The target is the protein component of ribonuclease P from Nitrosomonadales, part of the enzyme that trims precursor tRNAs. Its binding site combines a strand bearing an aspartate and a phenylalanine, nearby arginine-rich loops, and the C-terminal tail.

Target sequence: MCVLPFDARETFPACRRLRQRTEFELALRADCFSNKWFSVYIRKNESGYSRLGIIVSKRSMPKAVSRNFAKRLIRNIFRIHFSAEAPVDLVVRARRQFDSENSAEGRKALIELFQSVRT

The binder is a nanobody that starts as: EVQLVESGGGVVQPGGSLRLSCAASGFTDNNLPMYWYRQAAGIERELIARITFSGRTYYVDSVKGRFTISRDNSENTMYLQMNSLRAEDTGLYYCAKDYLDGDDPPVTIWGQGTLVTVSS

The two are predicted to dock like this:
């Protein structure tokens, strides 16, 4: 059971995170939306609130600092731009490494995907 | 080799109906959406309908209530039922599907198109 804080934008508790391999596998077999920067998989859940899994491979981002930056970016955008009350599991796969030149483009791309998955 | 093949186009009177089919082959483990586009003479291709792997649909306003997109995942086939056809529906109809092959950027795979002519 996950108790959502009064302002979900201010926190991202562990219960909002997918951790089990089976949870990832189920989402990856569901609907997918993709662009240059991200693939987003979405599946209904029984938890009653939205949860996030993140895939960032060493193949696409060899440096750990880049992977950690991507994970923080994805969590921040999910926390701000995706409804905490939507009863879905999302798995976000980063497809490109971000740098200072294209970080804004990547942010926009993920926000647009989140809009697409809601329709 | 991934491929989309449309069929079912033809000549029909205004008010008539047609059902288009799009057969997909060679796609593996790909749960990206499928789309119908159309192209009238002198105009860019326009999206008219989209269906997700789970069956959620989107339509542009000009076809809502007249066109129905559907998909049979077991047959790898998408359909477009077109009712109450009008002269302005005349054009070349394309199916499209995004294809994600490993770590490469997604690409859009297009069929060859099937011609729909609505004339009296």
């Amino acid at each position: 059971m996950c108790v959502l804080p009064f302002d979900a934008r201010e926190t991202f508790p562990a219960c909002r995170r997918l951790r089990q391999r089976t949870e990832f596998e189920l989402a990856l077999r569901a609907d997918c939306f993709s662009n240059k920067w991200f693939s987003v998989y979405i599946r209904k859940n029984e938890s009653g609130y939205s949860r996030l899994g993140i895939i960032v491979s060493k193949r696409s981002m060899p440096k750990a600092v880049s992977r950690n930056f991507a994970k923080r970016l994805i969590r921040n955008i999910f926390r701000i731009h995706f409804s905490a009350e939507a009863p879905v599991d999302l798995v976000v796969r980063a497809r490109r490494q971000f740098d200072s030149e294209n970080s804004a483009e990547g942010r926009k791309a993920l926000i647009e995907l989140f809009q697409s998955v809601r329709t | 080799e991934v491929q989309l093949v449309e069929s079912g186009g033809g000549v029909v009177q205004p008010g008539g109906s047609l059902r288009l089919s799009c057969a997909a082959s060679g796609f593996t483990d790909n749960n990206l959406p499928m789309y119908w586009y159309r192209q009238a003479a002198g105009i860019e291709r326009e999206l008219i309908a989209r269906i997700t792997f789970s069956g959620r649909t989107y339509y542009v306003d000009s076809v809502k209530g007249r066109f129905t997109i559907s998909r049979d995942n077991s047959e790898n086939t998408m359909y477009l039922q077109m009712n109450s056809l009008r002269a302005e529906d005349t054009g070349l109809y394309y199916c499209a599907k995004d294809y994600l092959d490993g770590d490469d950027p997604p690409v859009t795979i297009w069929g060859q198109g099937t011609l729909v002519t609505v004339s009296s």

Numbering is sequential along each chain, rather than by an antibody scheme, and residues belong to the binder unless assigned to the target. Initially, the binding loops CDR1 and CDR2 meet the target around its Asp31, Cys32 and Phe33, CDR2 also reaches the tail, and CDR3 faces target Arg59, Arg95 and Arg96. All structures and binding outcomes here are computed, not measured.

## Trial 1

In CDR3, Asp103 forms a salt bridge with target Arg59, and the backbone of Asp104 hydrogen-bonds to target Arg95. Is tyrosine in place of Asp103, with glutamate in place of Asp104, harmful or helpful?

Prediction: Helpful, apparently. This variant becomes the parent, the design on which further mutations are made. Tyr103 hydrogen-bonds to target Arg59 and lies against it, while Glu104 keeps the backbone bond. Aromatic packing on arginine may contribute, but this trial cannot separate the mutations.

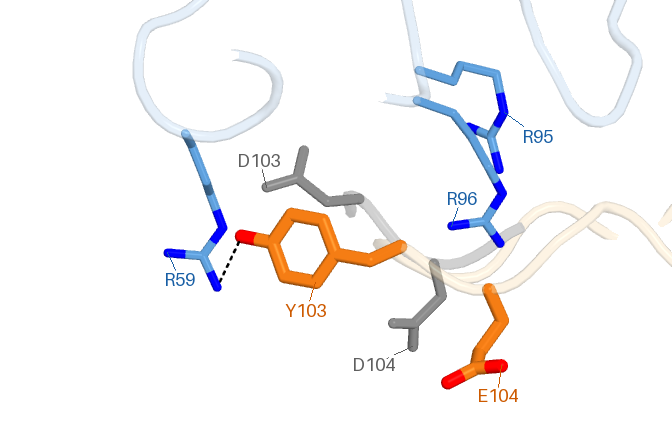
Tyrosine and glutamate replace Asp103 and Asp104 near target Arg59, Arg95 and Arg96, with old side chains gray, new ones orange and target residues blue. These views use one predicted model apiece and draw its polar contacts as dashes; the text follows the consensus of the predictions, so the two can differ.

## Trial 2

Pro106 in CDR3 rests against target Ser34, Asn35 and Arg95. Does tyrosine in place of Pro106 raise, lower or preserve binding?

Prediction: It lowers binding sharply. Tyrosine touches the same residues, so the contacts do not explain the loss. Proline's rigidity may support the loop.

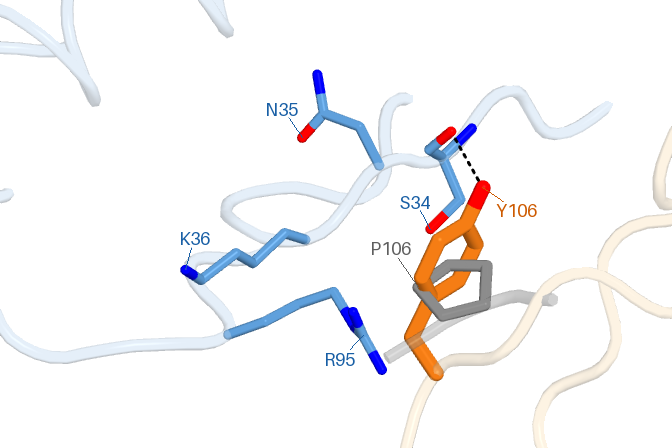
Tyrosine replaces Pro106 near target Ser34, Asn35 and Arg95.

## Trial 3

Arg50 in CDR2 hydrogen-bonds to the target's last residue, Thr119. With tyrosine in place of Arg50, how does the binder compare with the parent?

Prediction: It binds far worse. No reliable pose emerges, but tyrosine plausibly lacks the reach and positive charge that suit the end of the target chain.

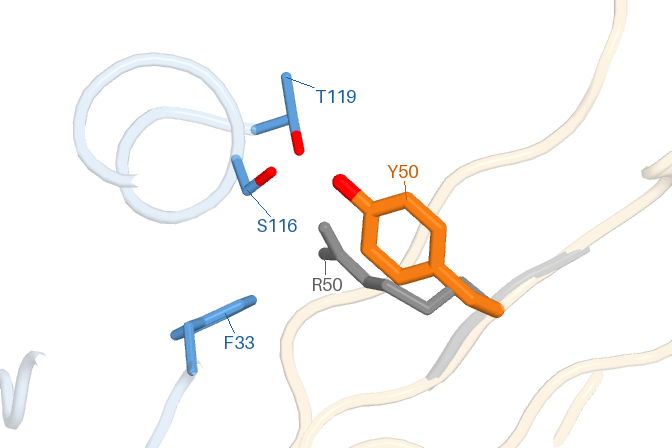
Tyrosine replaces Arg50, overlaid on the parent's pose near target Phe33, Ser116 and Thr119.

## Trial 4

Phe53 in CDR2 hydrogen-bonds through its backbone to target Asp31. Is the variant with glutamate in place of Phe53 worse at binding than the parent?

Prediction: Yes, much worse. Its placement is uncertain. Glutamate could make the same backbone bond, but its charge may repel the aspartate.

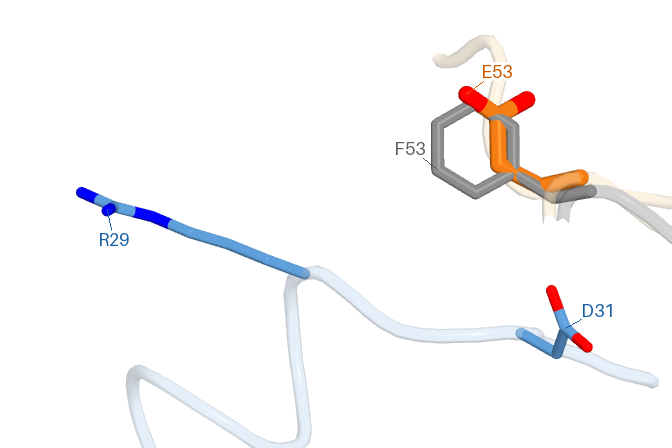
Glutamate replaces Phe53 near target Arg29 and Asp31.

## Trial 5

Pro105 in CDR3 only grazes target Arg95 and Arg96. Is glycine in place of Pro105 harmful or helpful?

Prediction: Neither, apparently, so the parent keeps proline. The backbones of Gly105 and Tyr103 now bond to target Arg95, while that of Glu104 lets go. Leu32 gains contact with target Phe33, and Tyr58 with target Thr119. Added flexibility may offset these gains.

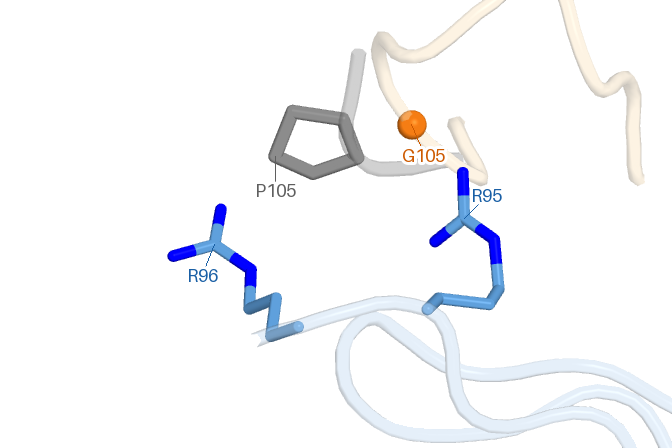
Glycine replaces Pro105 near target Arg95 and Arg96.

## Trial 6

Tyr58 in CDR2 has no lasting contact with the target. Does leucine in place of Tyr58 raise, lower or preserve binding?

Prediction: It raises binding greatly, and this variant becomes the parent. Leu58 settles against target Thr119, and Tyr103 gains contact with target Ser60. The smaller, branched side chain probably fits better beside the tail.

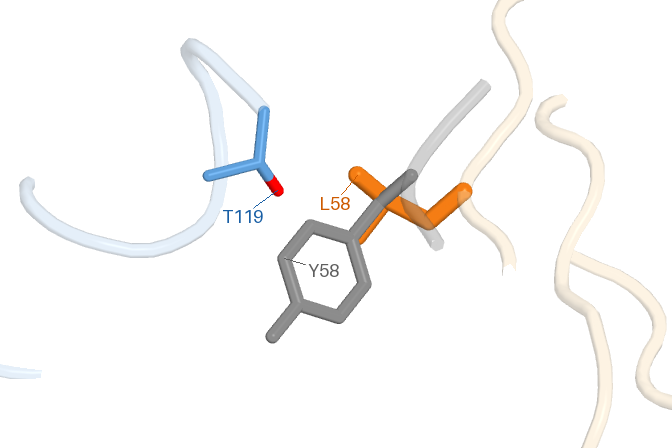
Leucine replaces Tyr58 near target Thr119.

## Trial 7

Arg50 hydrogen-bonds to target Thr119, and the backbone of Gly102 in CDR3 to target Arg95. With glutamine in place of Arg50 and alanine in place of Gly102, how does the binder compare with the parent?

Prediction: It binds far worse, with no dependable pose. Losing arginine's charge, glycine's backbone freedom or both could be responsible.

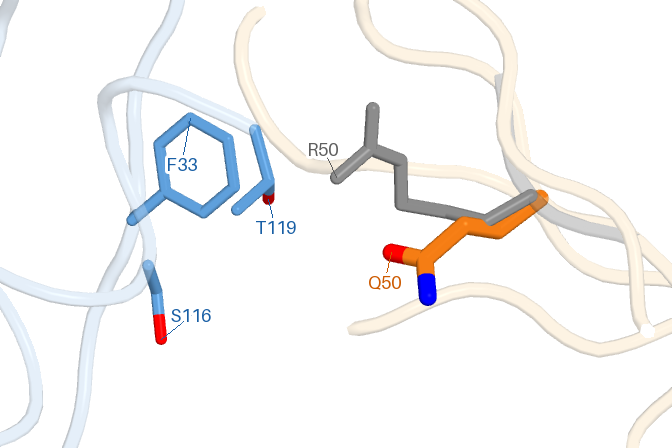
Glutamine replaces Arg50, overlaid on the parent's pose near target Phe33, Ser116 and Thr119.

## Trial 8

Leu32 in CDR1 touches target Cys32. Arg56 in CDR2 forms a salt bridge with target Asp31 and hydrogen-bonds to the backbone of target Val117 and Arg118. Is binding worse with glutamine in place of Leu32 and phenylalanine in place of Arg56?

Prediction: Yes, much worse. The binder shifts, with Phe56 against target Phe33 and Gln32 skimming target Cys32 and Tyr41. Asp98 gains a salt bridge to target Arg95, but Asn31 and Arg50 lose bonds to the target backbone. Either mutation may unseat the loops.

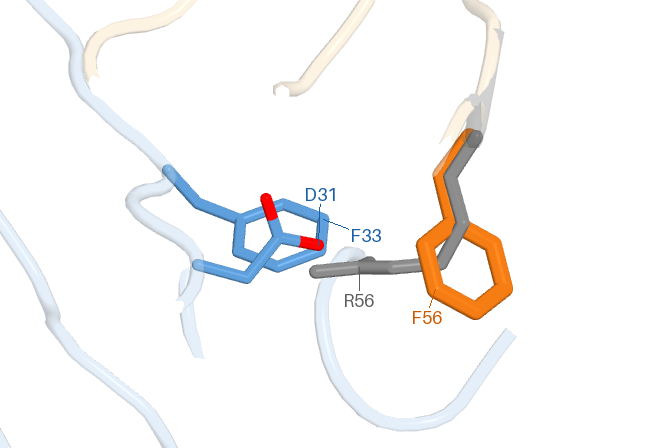
Phenylalanine replaces Arg56 near target Asp31 and Phe33, with the parent overlaid on the new pose.

## Trial 9

Ser54 in CDR2 hydrogen-bonds to target Asp31 through both backbone and side chain, and Tyr103 lies against target Arg59 and Ser60. Is lysine in place of Ser54, with histidine in place of Tyr103, harmful or helpful?

Prediction: Very harmful, apparently. Lys54 keeps the backbone bond but loses the side-chain one, and His103 merely brushes target Arg95. Leu58 also leaves the tail. The lost hydroxyl bond and lost tyrosine packing may both matter.

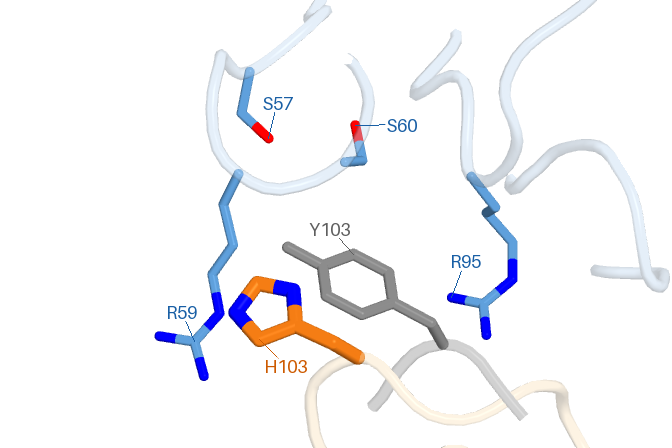
Histidine replaces Tyr103 near target Arg59, Ser60 and Arg95.

## Trial 10

Thr52 in CDR2 hydrogen-bonds to target Asp31 and touches target Phe33, while the Gly102 backbone bonds to target Arg95. Does valine in place of Thr52, with serine in place of Gly102, raise, lower or preserve binding?

Prediction: It lowers binding steeply. Val52 touches both of threonine's partners but has no hydroxyl to offer, Ser102 makes no stable contact, and Arg56 loses its salt bridge. The polar network seems weakened, though neither mutation alone can be blamed.

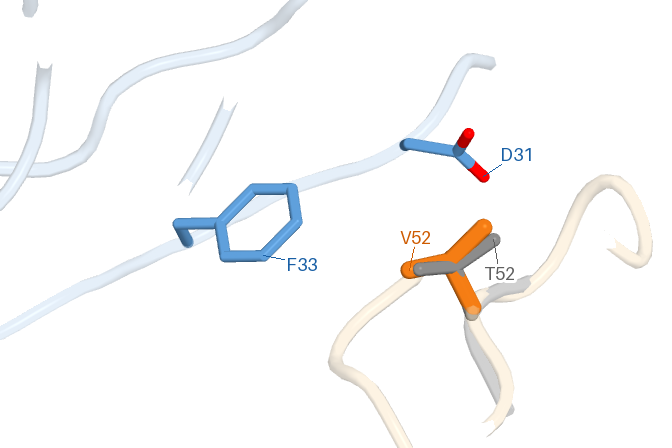
Valine replaces Thr52 near target Asp31 and Phe33.

## Trial 11

The parent's Thr52 engages both Asp31 and Phe33 of the target. With proline in place of Thr52, how does the binder compare?

Prediction: It binds far worse and cannot be placed with confidence. Proline removes the hydroxyl and may also distort CDR2.

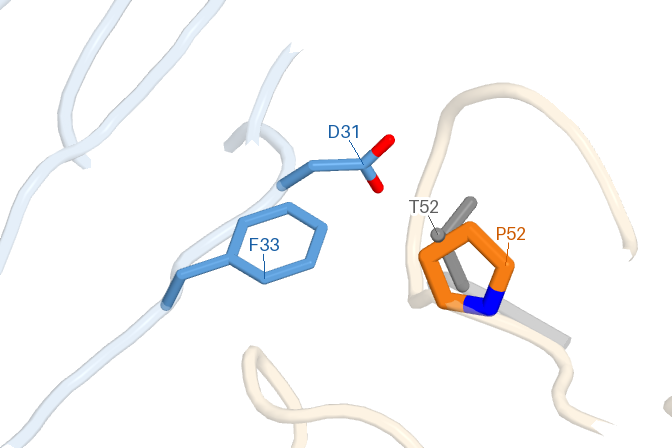
Proline replaces Thr52, overlaid on the parent's pose near target Asp31 and Phe33.

## Trial 12

Glu104 bonds through its backbone to target Arg95. Is binding worse with the original aspartate in place of Glu104?

Prediction: Yes, much worse, even though Asp104 forms salt bridges with target Arg95 and Arg96. Leu58, Gly102 and Tyr103 lose contacts with target Thr119, Arg95 and Ser60, respectively. The shorter acid may gain its bridges by pulling the loop out of position.

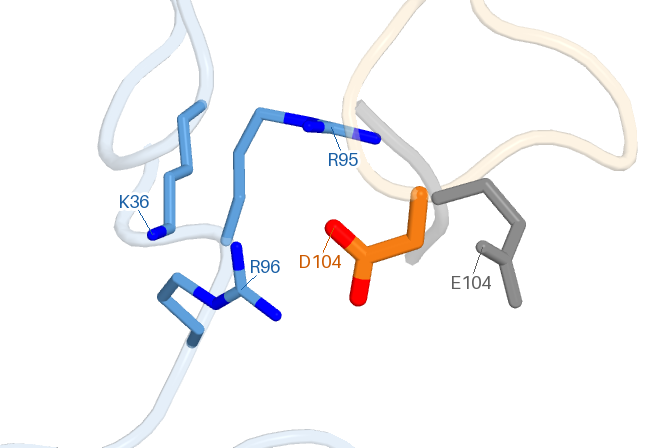
Aspartate replaces Glu104 near target Lys36, Arg95 and Arg96.

## Trial 13

Tyr103 rests on target Arg59 and Ser60. Is the original aspartate in place of Tyr103 harmful or helpful?

Prediction: Very harmful, apparently. Asp103 only grazes target Arg95, without recovering its initial salt bridge, and Leu58 leaves the tail. Packing seems more valuable here than complementary charge.

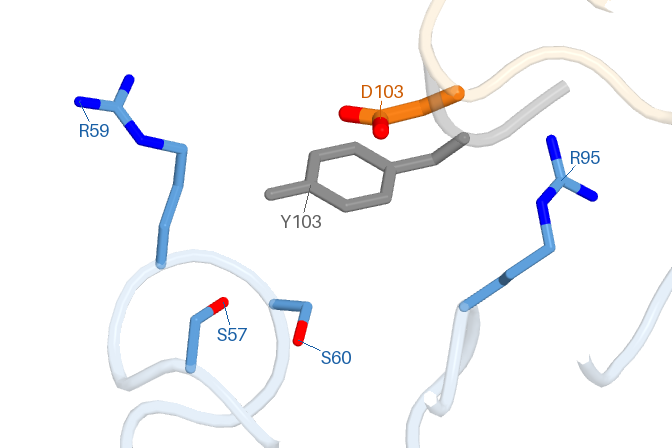
Aspartate replaces Tyr103 near target Arg59, Ser60 and Arg95.

## Trial 14

The Phe53 backbone and Arg56 both hold target Asp31, and Arg56 also bonds to the tail. Does aspartate in place of Phe53, with histidine in place of Arg56, raise, lower or preserve binding?

Prediction: It lowers binding greatly, leaving no trustworthy pose. The new acid may repel target Asp31, and the shorter, mostly neutral histidine is probably a poor substitute for arginine.

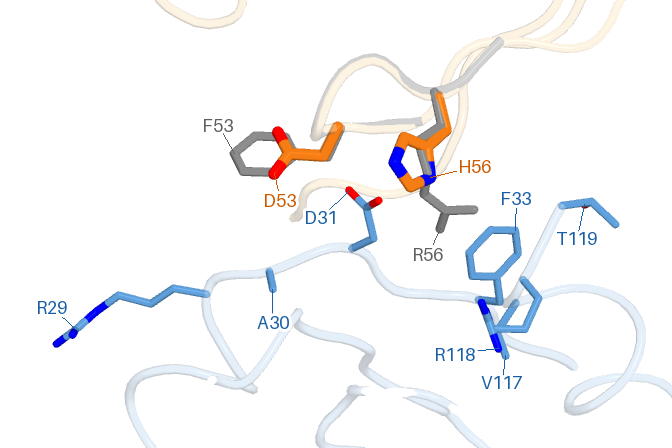
Aspartate and histidine replace Phe53 and Arg56, overlaid on the parent's pose near target Asp31, Val117 and Arg118.

## Trial 15

Leu32 sits against target Cys32. With serine in place of Leu32, how does the binder compare with the parent?

Prediction: It binds worse. Ser32 scarcely reaches the cysteine, suggesting that nonpolar bulk is useful here.

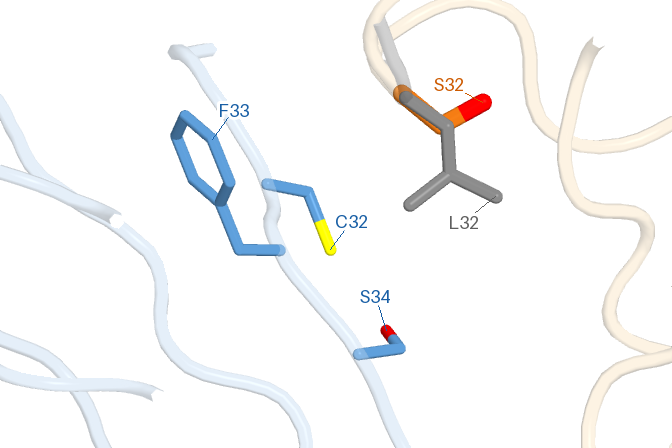
Serine replaces Leu32 near target Cys32, Phe33 and Ser34.

## Trial 16

Asn31 in CDR1 hydrogen-bonds to the backbone of target Leu28, Arg29 and Ala30, and pairs backbone to backbone with target Cys32. Is binding worse with glycine in place of Asn31?

Prediction: Yes, far worse. Gly31 keeps only the backbone pairing, and Leu58 and Tyr103 lose contacts too. The asparagine amide likely anchors CDR1 at the end of a target helix.

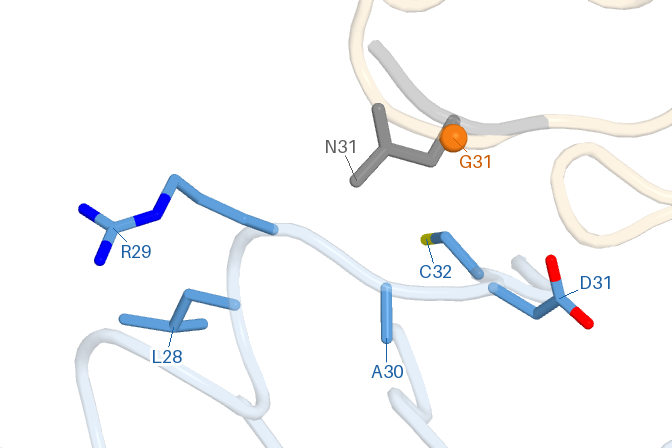
Glycine replaces Asn31 near target Leu28 through Cys32.

## Trial 17

Thr52 lies against target Phe33 while bonding to target Asp31. Is tyrosine in place of Thr52 harmful or helpful?

Prediction: Very harmful, apparently, and the pose is unresolved. Tyrosine has a hydroxyl, but its ring probably carries that group too far out and crowds the strand.

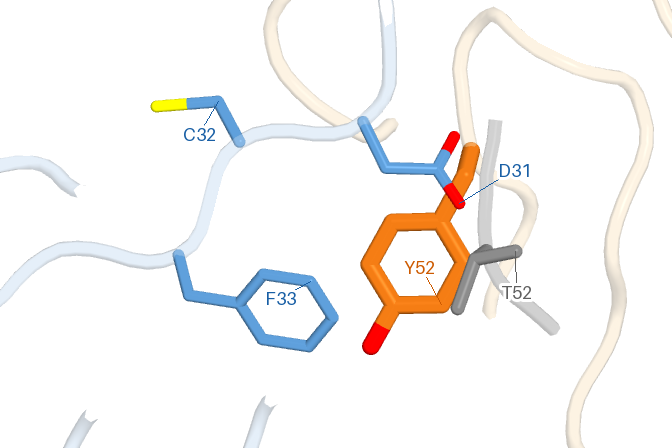
Tyrosine replaces Thr52, overlaid on the parent's pose near target Asp31, Cys32 and Phe33.

## Trial 18

In CDR3, Leu100 touches target Ser34, and Tyr103 touches target Arg59 and Ser60. Does asparagine in place of Leu100, with aspartate in place of Tyr103, raise, lower or preserve binding?

Prediction: It lowers binding sharply. Asn100 hydrogen-bonds to target Ser34 and Arg95, but Asp103 hardly meets target Arg95 and Arg96, and Gly102 loses its bond. Asp103 alone causes a large predicted loss, so the effect of Asn100 is unclear.

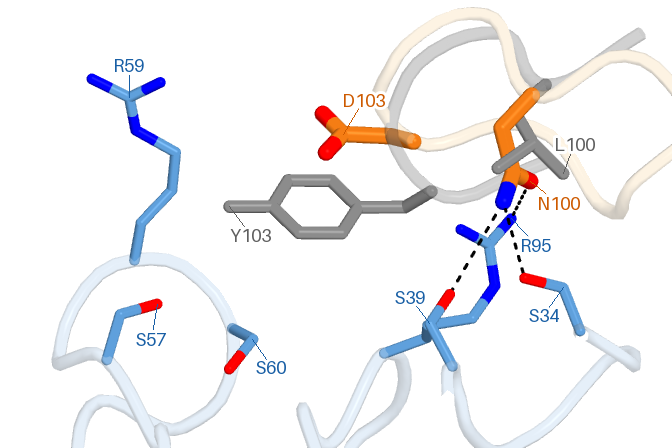
Asparagine and aspartate replace Leu100 and Tyr103 near target Ser34, Arg59, Ser60 and Arg95.

## What the predictions favor

The best design comes from Trial 6. It carries Leu58, Tyr103 and Glu104, has a confidently modelled interface, and is predicted to bind far better than the start.

Final sequence: EVQLVESGGGVVQPGGSLRLSCAASGFTDNNLPMYWYRQAAGIERELIARITFSGRTLYVDSVKGRFTISRDNSENTMYLQMNSLRAEDTGLYYCAKDYLDGYEPPVTIWGQGTLVTVSS

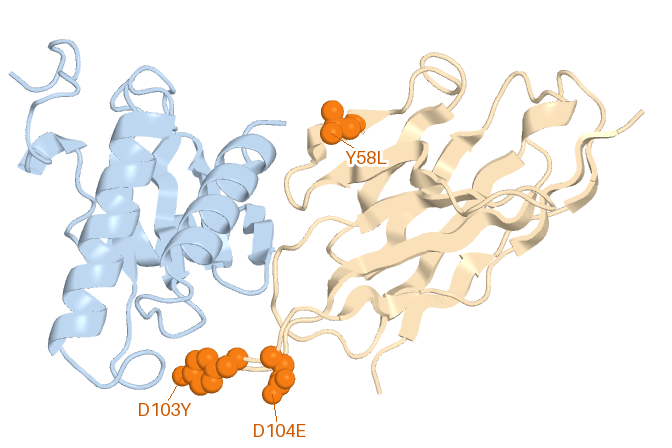
The final complex shows the target in pale blue and the binder in pale orange, with side chains changed from the start as orange spheres.

Around target Asp31, the predictions favor small hydroxyl side chains at binder positions 52 and 54 and arginine at 56, although the last two are changed only alongside other mutations. At the target's tail they favor the long, positive Arg50 and the compact, nonpolar Leu58. In CDR1 they favor an amide at 31 to bond with the target backbone, and nonpolar bulk at 32. In CDR3 they favor tyrosine at 103 against target Arg59 and Ser60, glutamate at 104 and proline at 106, while 105 tolerates glycine.

The predictions argue against an acid at 53, proline or a bulky ring at 52, and giving up either CDR2 arginine. They also disfavor aspartate at 103 or 104: even beside the target's arginines, a matching charge appears not to repay lost packing.